# Tuning a minibinder against a DUF4180 protein

The target is a DUF4180 domain-containing protein from Nocardiaceae, possibly a single domain of it. The site is a largely helical surface with neighboring loops and a short stretch of strand.

Target sequence: MTTFQPTTKGDELMVYDDTGDPVEALDAIGATWGHEVAAVAIPISRLPPGFLDLSTGVAGEYLQKMVQYKVLIAIVGDISTEVGRSEPLAAFVRESNRGRHVWFVNTVDDVHARVA

Starting minibinder, 70 residues: MSIKEKLIAILREILPDERDPVRREIEEKIRSSESLEEILEWLEENMDKNPPMKRAAPLIAFIIINALEQ

Computed backbone of the complex, before any changes:
């Protein structure tokens, strides 16, 4: 299930709940159509399998589409275990959080605060 | 750690076999290039060349795009 939550700027945050099948990149992008979406918030549990395992290539393909279609994605949840096991993943997360294409945050409220 | 060192570390996580000629090709491009823009252009031209390139190039390119925008 997705909801559209107003931001302080008058556009919307598209928010996925944490139950259901993995959300494919093109489906998330398509769901923004007709809305002024500041960001798409996706829980860790709704990412395609292998996303946080860099060796699968899943993250690269996913994010390539998000960049191409100019959709900002906020990945919501605690990934401290995964980044603790992989310095390359930690580096990717740090670099992503400095930019405007992908954010790794703990809560949806963090996304609201950041887009304000 | 320099941006090139970060790219190589991430590349090695994606392509962990040091004998993989595609891994070596990408590493050489990263090390020999004078700018991130040069690396990005090359990645975009070669992204669909073969399965290892298809697996690694999108994420490496993403990190470069993200860095260039900062």

Binder helices 1 and 4 face a hydrophobic patch around target Leu54, Leu63 and Phe92, bordered by target Glu95, Arg100 and His101. All structures here are modeled, so every effect on binding is a prediction rather than a measurement.

## Step 1: I10V + F62H

Problem: Binder Ile10 rests on target Pro88 and Phe92, and binder Phe62 nestles among target Leu63, Val67, Phe92, His101 and Val102. What happens when one shrinks and the other turns polar?

Solution: The variant underperforms badly in silico. Val10 loses target Phe92, while His62 hydrogen-bonds to target Ser96 but gives up Val67 and His101. Thinner packing or a polar ring in greasy surroundings could be responsible.

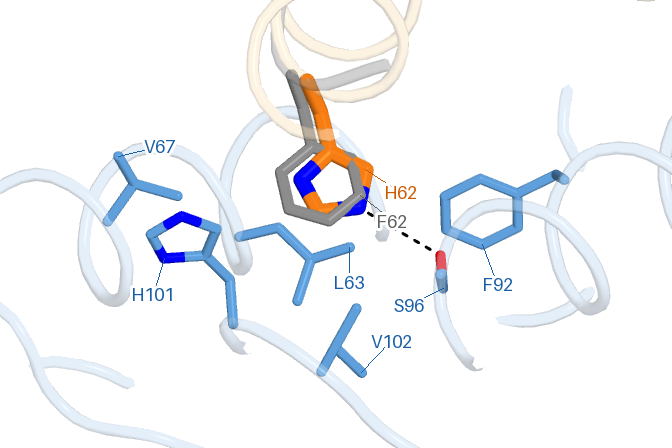
F62H among target Leu63, Phe92 and Ser96, with the old side chain gray, the new one orange and target residues blue. Each close-up shows one of several predicted models, with close polar atoms joined by dashes; the text counts only contacts that most of the models share.

## Step 2: A9G + E69V

Problem: Binder Ala9 grazes target Pro88, and binder Glu69 lies against target His101 and hydrogen-bonds to it. How do glycine and valine compare?

Solution: They make a much poorer predicted binder. Val69 cannot form that bond and only brushes the histidine. Glycine may also loosen helix 1, so either mutation could be costly.

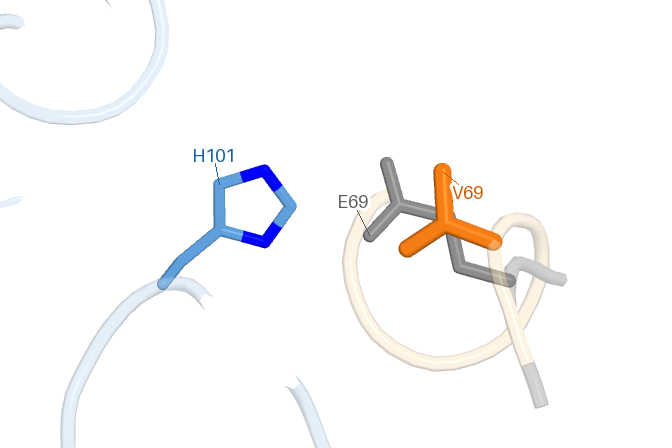
E69V beside target His101.

## Step 3: R55H + E69D

Problem: Binder Arg55, in helix 4, leans on target Thr56, while binder Glu69 holds target His101. What do shorter side chains do?

Solution: The pair outperforms the start in silico and becomes the current lead. His55 keeps target Thr56 and hydrogen-bonds to the backbone of target Ser55. Asp69 retains target His101 and adds a backbone hydrogen bond with Arg100. Either new bond may help secure helix 4.

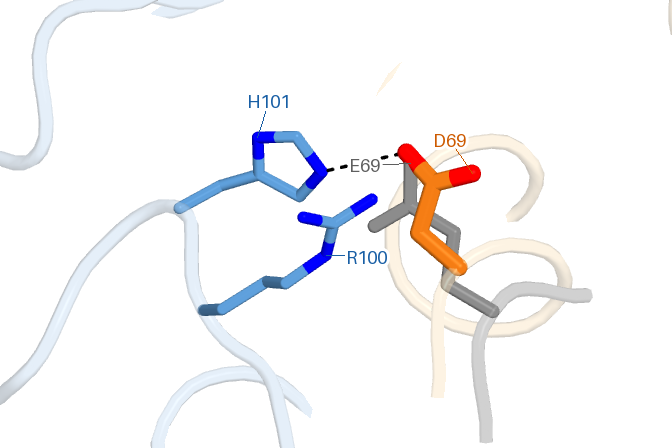
E69D with target Arg100 and His101.

## Step 4: E13M + L59Q

Problem: Binder Glu13 touches target Leu54 and Pro88, near the like-charged Asp53. Binder Leu59 covers target Ala59, Gly60 and Phe92. What if polar and nonpolar trade places?

Solution: This design falls far behind in silico, and its placement on the target is too uncertain to read contacts. Burying glutamine's amide against a hydrophobic surface is a plausible cause, though Met13 may contribute.

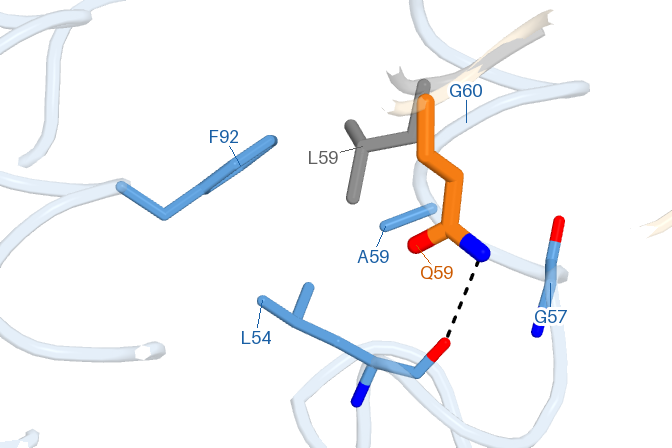
L59Q near target Leu54, Ala59, Gly60 and Phe92.

## Step 5: K6F

Problem: Binder Lys6, in helix 1, forms a salt bridge with target Glu95 but sits near positively charged target Arg98. How does an aromatic ring compare?

Solution: Phe6 gives a better predicted binder and is carried forward. It lies across target Ala91, Phe92 and Glu95. Covering nonpolar surface and removing the repulsion apparently outweigh the salt bridge and a few contacts lost elsewhere.

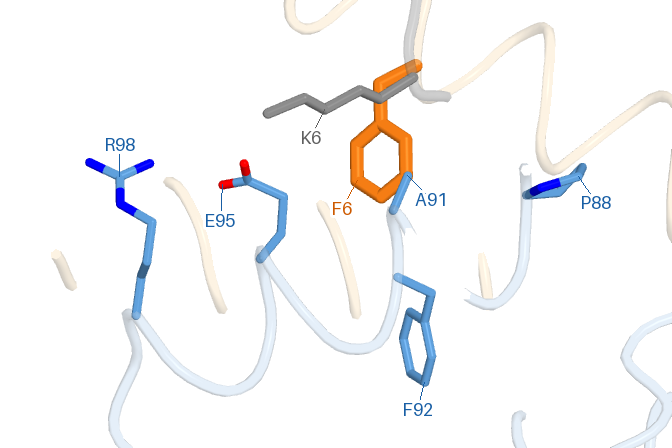
K6F with target Ala91, Phe92, Glu95 and Arg98.

## Step 6: A9L + A61M + I63A

Problem: Binder Ala9 scarcely reaches target Pro88, binder Ala61 has no lasting partner, and binder Ile63 touches target Phe92. What comes of redistributing the bulk?

Solution: The trio outperforms the current lead in silico, and all three mutations stay. Leu9 settles against target Glu87 and Pro88, Met61 skims target Gln64, and Ala63 loses contact. Leucine's added coverage is the likeliest benefit, but it is not tested alone.

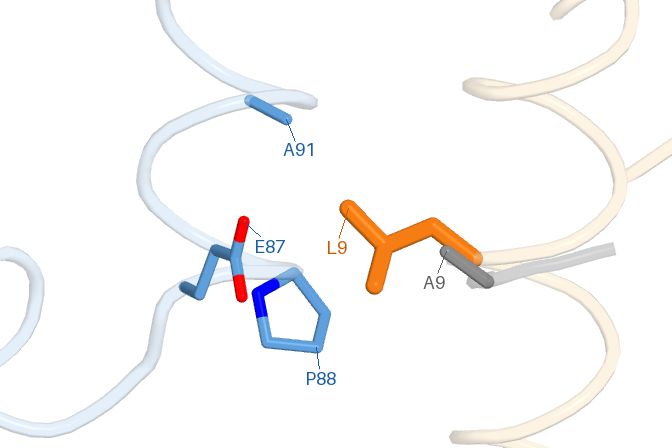
A9L beside target Glu87, Pro88 and Ala91.

## Step 7: I14V

Problem: Binder Ile14 now only grazes target Leu54 and Ser55. Does one carbon fewer matter?

Solution: Predicted binding is about the same, and Ile14 stays. Valine makes the same faint contacts, as suits a peripheral position.

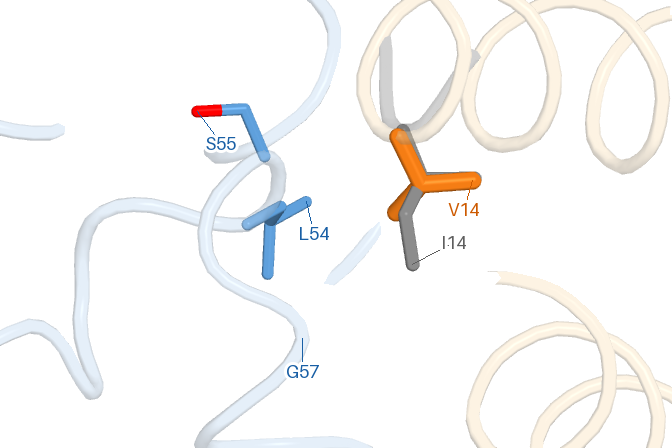
I14V near target Leu54 and Ser55.

## Step 8: L59F + N66L

Problem: Binder Leu59 meets target Leu54, Ala59, Gly60 and Phe92. Binder Asn66 touches target His101 and hydrogen-bonds to the backbone of Glu95. What does more hydrophobic bulk do?

Solution: The result is a far poorer predicted binder. Phe59 reaches no new partners. Leu66 adds target Phe92 and Ser96 but cannot keep the bond, and binder Asp69 loses its bond with target Arg100. Crowding or lost polar contacts may unsettle helix 4.

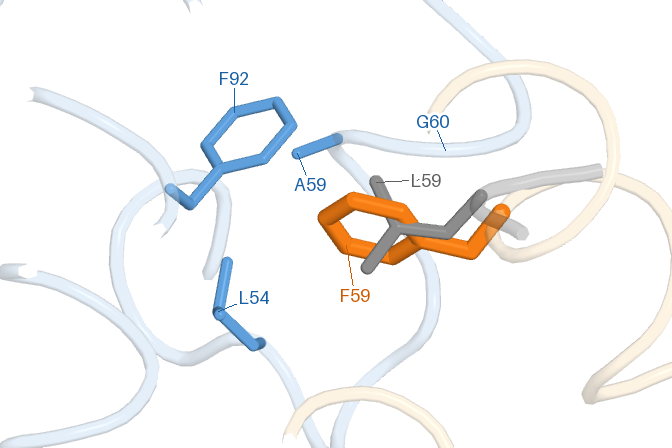
L59F against target Leu54, Ala59, Gly60 and Phe92.

## Step 9: F6K + E13D + L59Y

Problem: Binder Phe6 covers target Ala91, Phe92 and Glu95, binder Glu13 touches target Pro88, and binder Leu59 sits over target Gly60 and Phe92. How do lysine, aspartate and tyrosine fare?

Solution: They underperform severely in silico, with no reliable docking position. Lysine undoes the gain of step 5, and tyrosine may be too large for leucine's space.

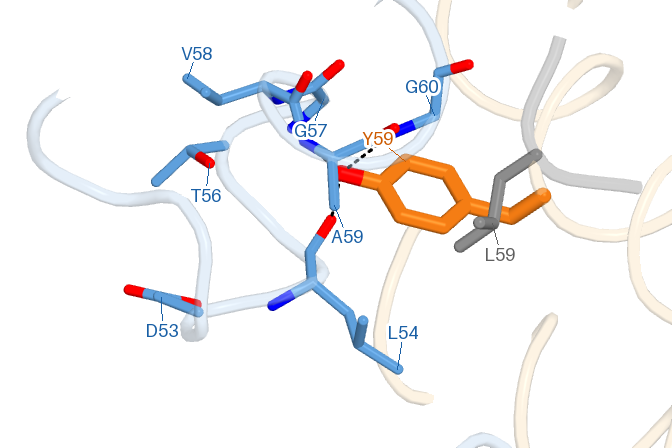
L59Y near target Leu54, Gly57, Ala59 and Gly60.

## Step 10: D69E

Problem: Binder Asp69 hydrogen-bonds with target Arg100 and His101. What does restoring the longer acid do?

Solution: The two are level in silico, so Asp69 remains. Glutamate keeps both bonds and gains a salt bridge to target Arg100, but loses packing against His101. This hints that His55 mattered more in step 3, although the background has since changed.

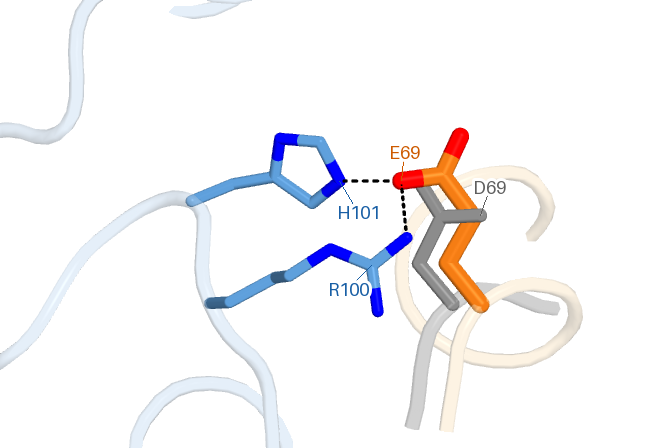
D69E with target Arg100 and His101.

## Step 11: M61V

Problem: Binder Met61 makes glancing contact with target Gln64. What changes with a short, branched side chain?

Solution: Little changes in silico, and Met61 stays. Val61 has no persistent target contact, suggesting that methionine's contributes little.

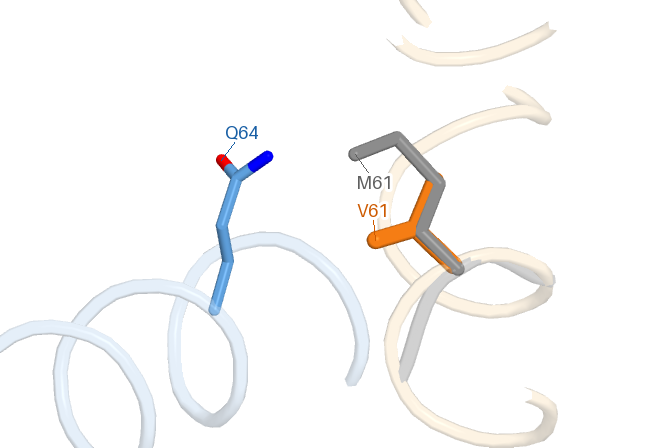
M61V near target Gln64.

## Step 12: L59V + F62I

Problem: Binder Leu59 and Phe62 together span the patch from target Leu54 to Val102. How do smaller hydrophobic residues fit?

Solution: They yield a poorer predicted binder. Val59 loses target Leu54 and Ala59, and Ile62 loses target His101 and Val102. Binder Asn66 also shifts from target Glu95 to Ser96. Shrinking both probably leaves the patch underfilled.

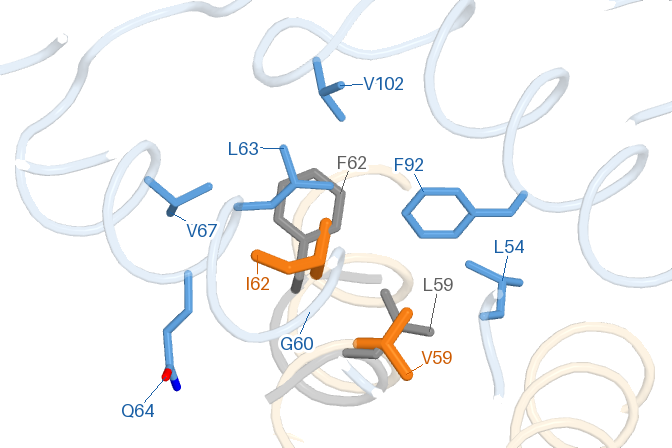
L59V + F62I with target Leu54, Leu63, Val67, Phe92 and Val102.

## Step 13: L9Y + N66T

Problem: Binder Leu9 lies on target Glu87 and Pro88, while binder Asn66 links target Glu95 and His101. What do two hydroxyl-bearing replacements bring?

Solution: The design underperforms by a wide margin in silico, even though Tyr9 additionally reaches target Ala91. Thr66 touches target His101 without a hydrogen bond, and binder Asp69 loses its bond with target Arg100. Weakened polar anchoring is one explanation, but tyrosine's bulk could also hurt.

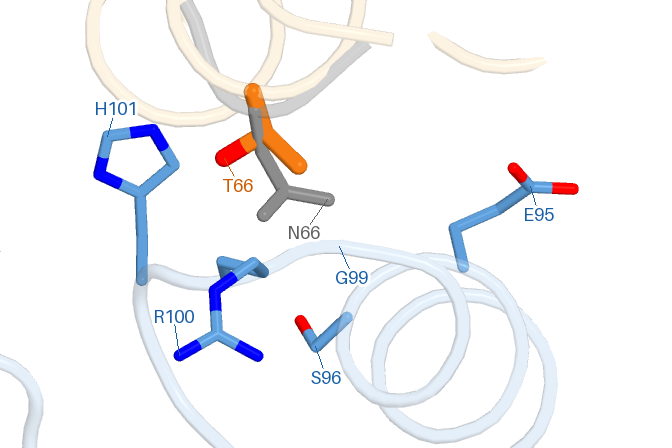
N66T near target Glu95, Ser96, Arg100 and His101.

## Step 14: E13N + D69S

Problem: Binder Glu13 sits by target Asp53 and Pro88, and binder Asp69 bonds with target Arg100 and His101. What if both charges go?

Solution: Predicted binding holds steady, and the current lead stands. Asn13 hydrogen-bonds to the backbone of target Ser55, while Ser69 loses target Arg100 but keeps the His101 bond. Unless the effects cancel, neither charge is essential.

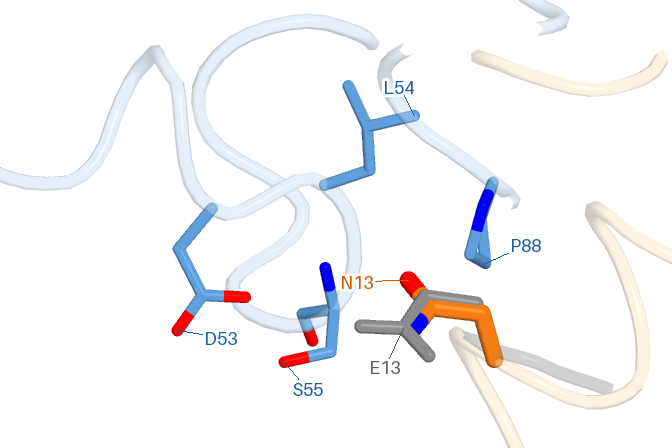
E13N with target Asp53, Ser55 and Pro88.

## Step 15: I14V + F62V

Problem: Binder Ile14 brushes target Leu54 and Ser55, whereas binder Phe62 reaches across target Leu63, Val67 and Phe92 to His101 and Val102. What happens with valine at both?

Solution: The variant roughly matches the current lead in silico and is not adopted. Val14 stays peripheral. Val62 keeps target Leu63, Val67 and Phe92 and adds Gln64, while binder Asn66 switches its bond to target Ser96. The ring thus seems dispensable, which casts suspicion on Val59 in step 12.

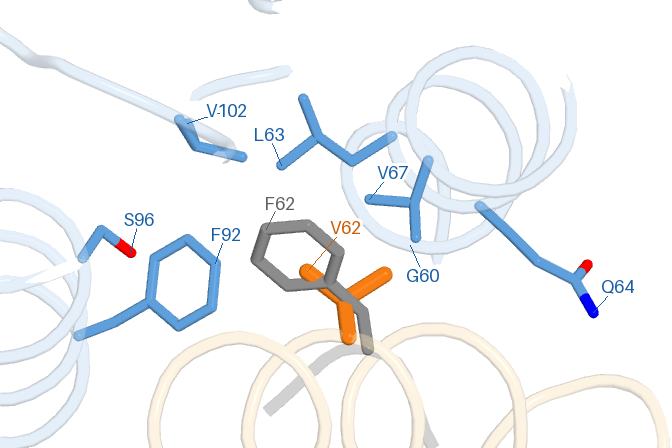
F62V among target Leu63, Gln64, Val67 and Phe92.

## Step 16: E13A

Problem: Binder Glu13 touches target Pro88 close to acidic Asp53. What does trimming it to alanine do?

Solution: Neither version is the better predicted binder, so Glu13 stays. Ala13 still meets target Pro88, and the repulsion it removes is probably weak. This tolerance points toward position 59 in step 4.

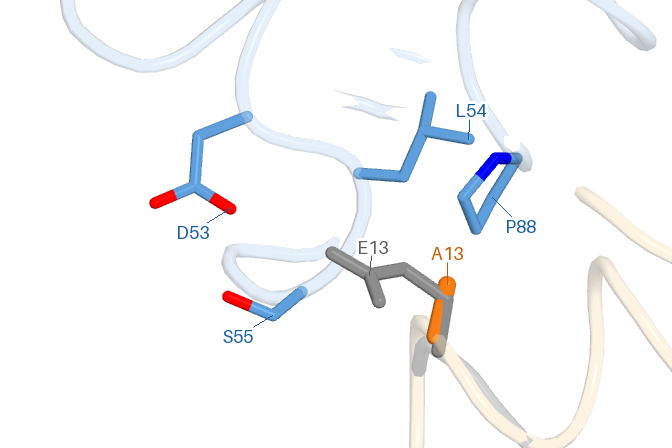
E13A near target Asp53 and Pro88.

## Step 17: F62I + N66E + D69E

Problem: Binder Phe62, Asn66 and Asp69 all touch target His101, with Phe62 also in the hydrophobic patch and Asn66 bonded to target Glu95. How does this reworking of helix 4 fare?

Solution: It underperforms in silico. Ile62 gains target Gln64 but loses Val67, His101 and Val102. Glu66 bonds to target Ser96 instead, and Glu69 holds His101 but not Arg100. Since D69E alone is neutral, isoleucine's fit or a new acid near target Glu95 is the likelier cause.

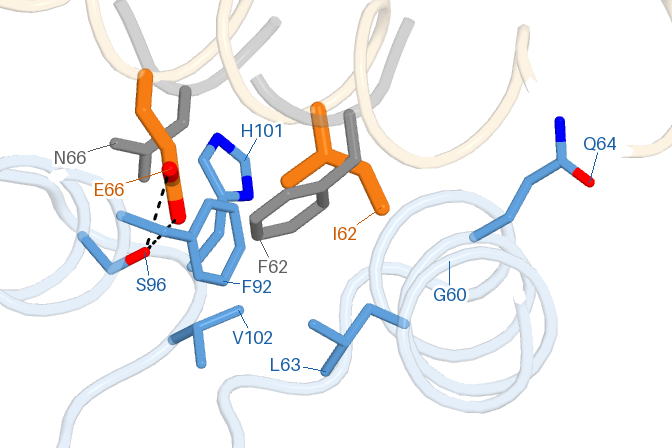
F62I + N66E with target Leu63, Phe92, Ser96 and His101.

## Step 18: E13D + M47L

Problem: Binder Glu13 neighbors target Asp53 and Pro88, and binder Met47, in a loop, skims target Gln64. What do conservative swaps achieve?

Solution: The predictions are comparable, and neither mutation is kept. Asp13 has the same neighbors, while Leu47 drops a contact that was probably marginal.

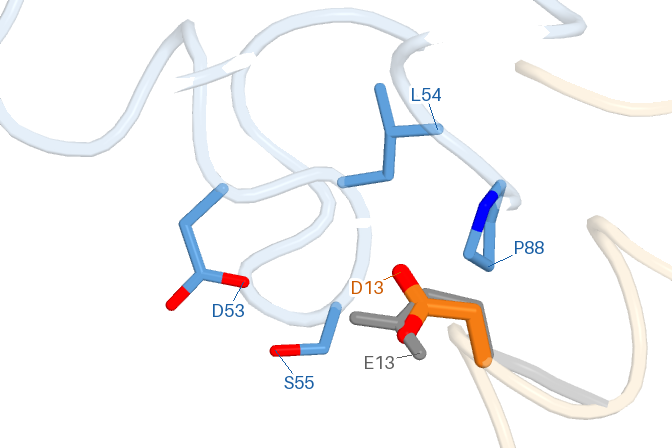
E13D near target Asp53 and Pro88.

## Step 19: F6Y + H55Q

Problem: Binder Phe6 covers target Ala91, Phe92 and Glu95. Binder His55 touches target Thr56 and bonds to the Ser55 backbone. How do tyrosine and glutamine compare?

Solution: They tie with the current lead in silico, leaving it in place. Tyr6 keeps the ring's contacts, and Gln55 keeps the bond while losing target Thr56. Preserving those two features may be enough.

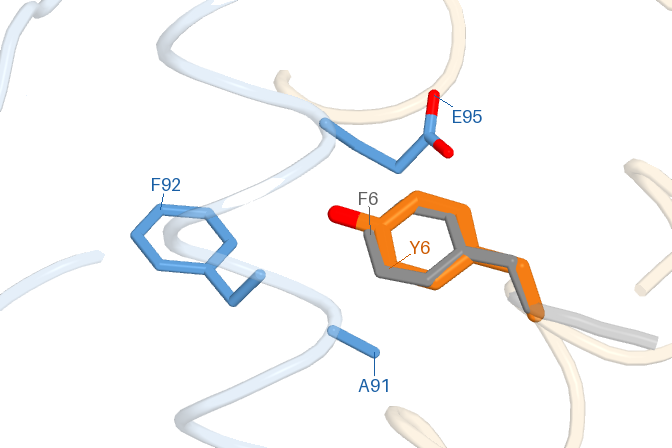
F6Y against target Ala91, Phe92 and Glu95.

## The final design

The best design comes from step 6 and carries K6F + A9L + R55H + A61M + I63A + E69D. It is a far better predicted binder than the start, with a confidently modeled interface.

Final sequence: MSIKEFLILILREILPDERDPVRREIEEKIRSSESLEEILEWLEENMDKNPPMKHAAPLIMFAIINALDQ

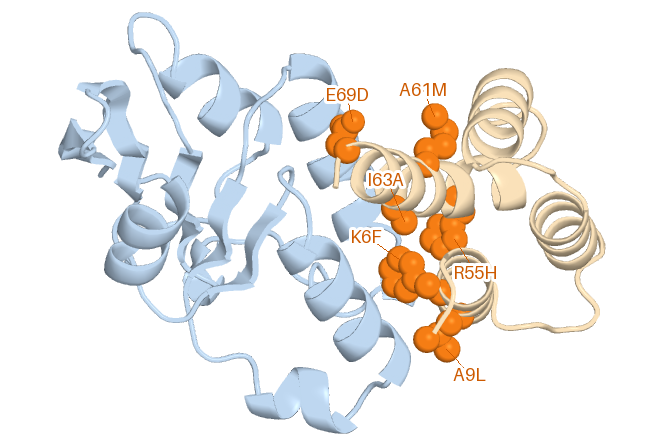
The final complex, with the target pale blue, the binder pale orange and side chains that differ from the start as orange spheres.

## What this target wants

The predictions favor hydrophobic coverage around target Phe92. The clearest evidence is for an aromatic ring at binder position 6 in place of lysine. Leucine suits position 9, over target Pro88, and position 59, over target Gly60 and Phe92. Every design replacing Leu59 does worse, though each carries other mutations. Position 62 appears to want a nonpolar side chain: phenylalanine and valine both serve, while designs with isoleucine or histidine trail.

At the rim, the predictions favor hydrogen bonds: histidine or glutamine at binder position 55 for the target Ser55 backbone, asparagine at 66 for target Glu95 or Ser96, and aspartate, glutamate or serine at 69 for target His101. Binder positions 13, 14, 47 and 61 tolerate modest changes.

The choices to avoid, all inferred from combined mutations, are polar, aromatic or smaller residues at binder position 59, histidine at 62, and leucine, threonine or glutamate at 66. Also suspect are glycine or tyrosine at 9, and a side chain at 69 that cannot hydrogen-bond.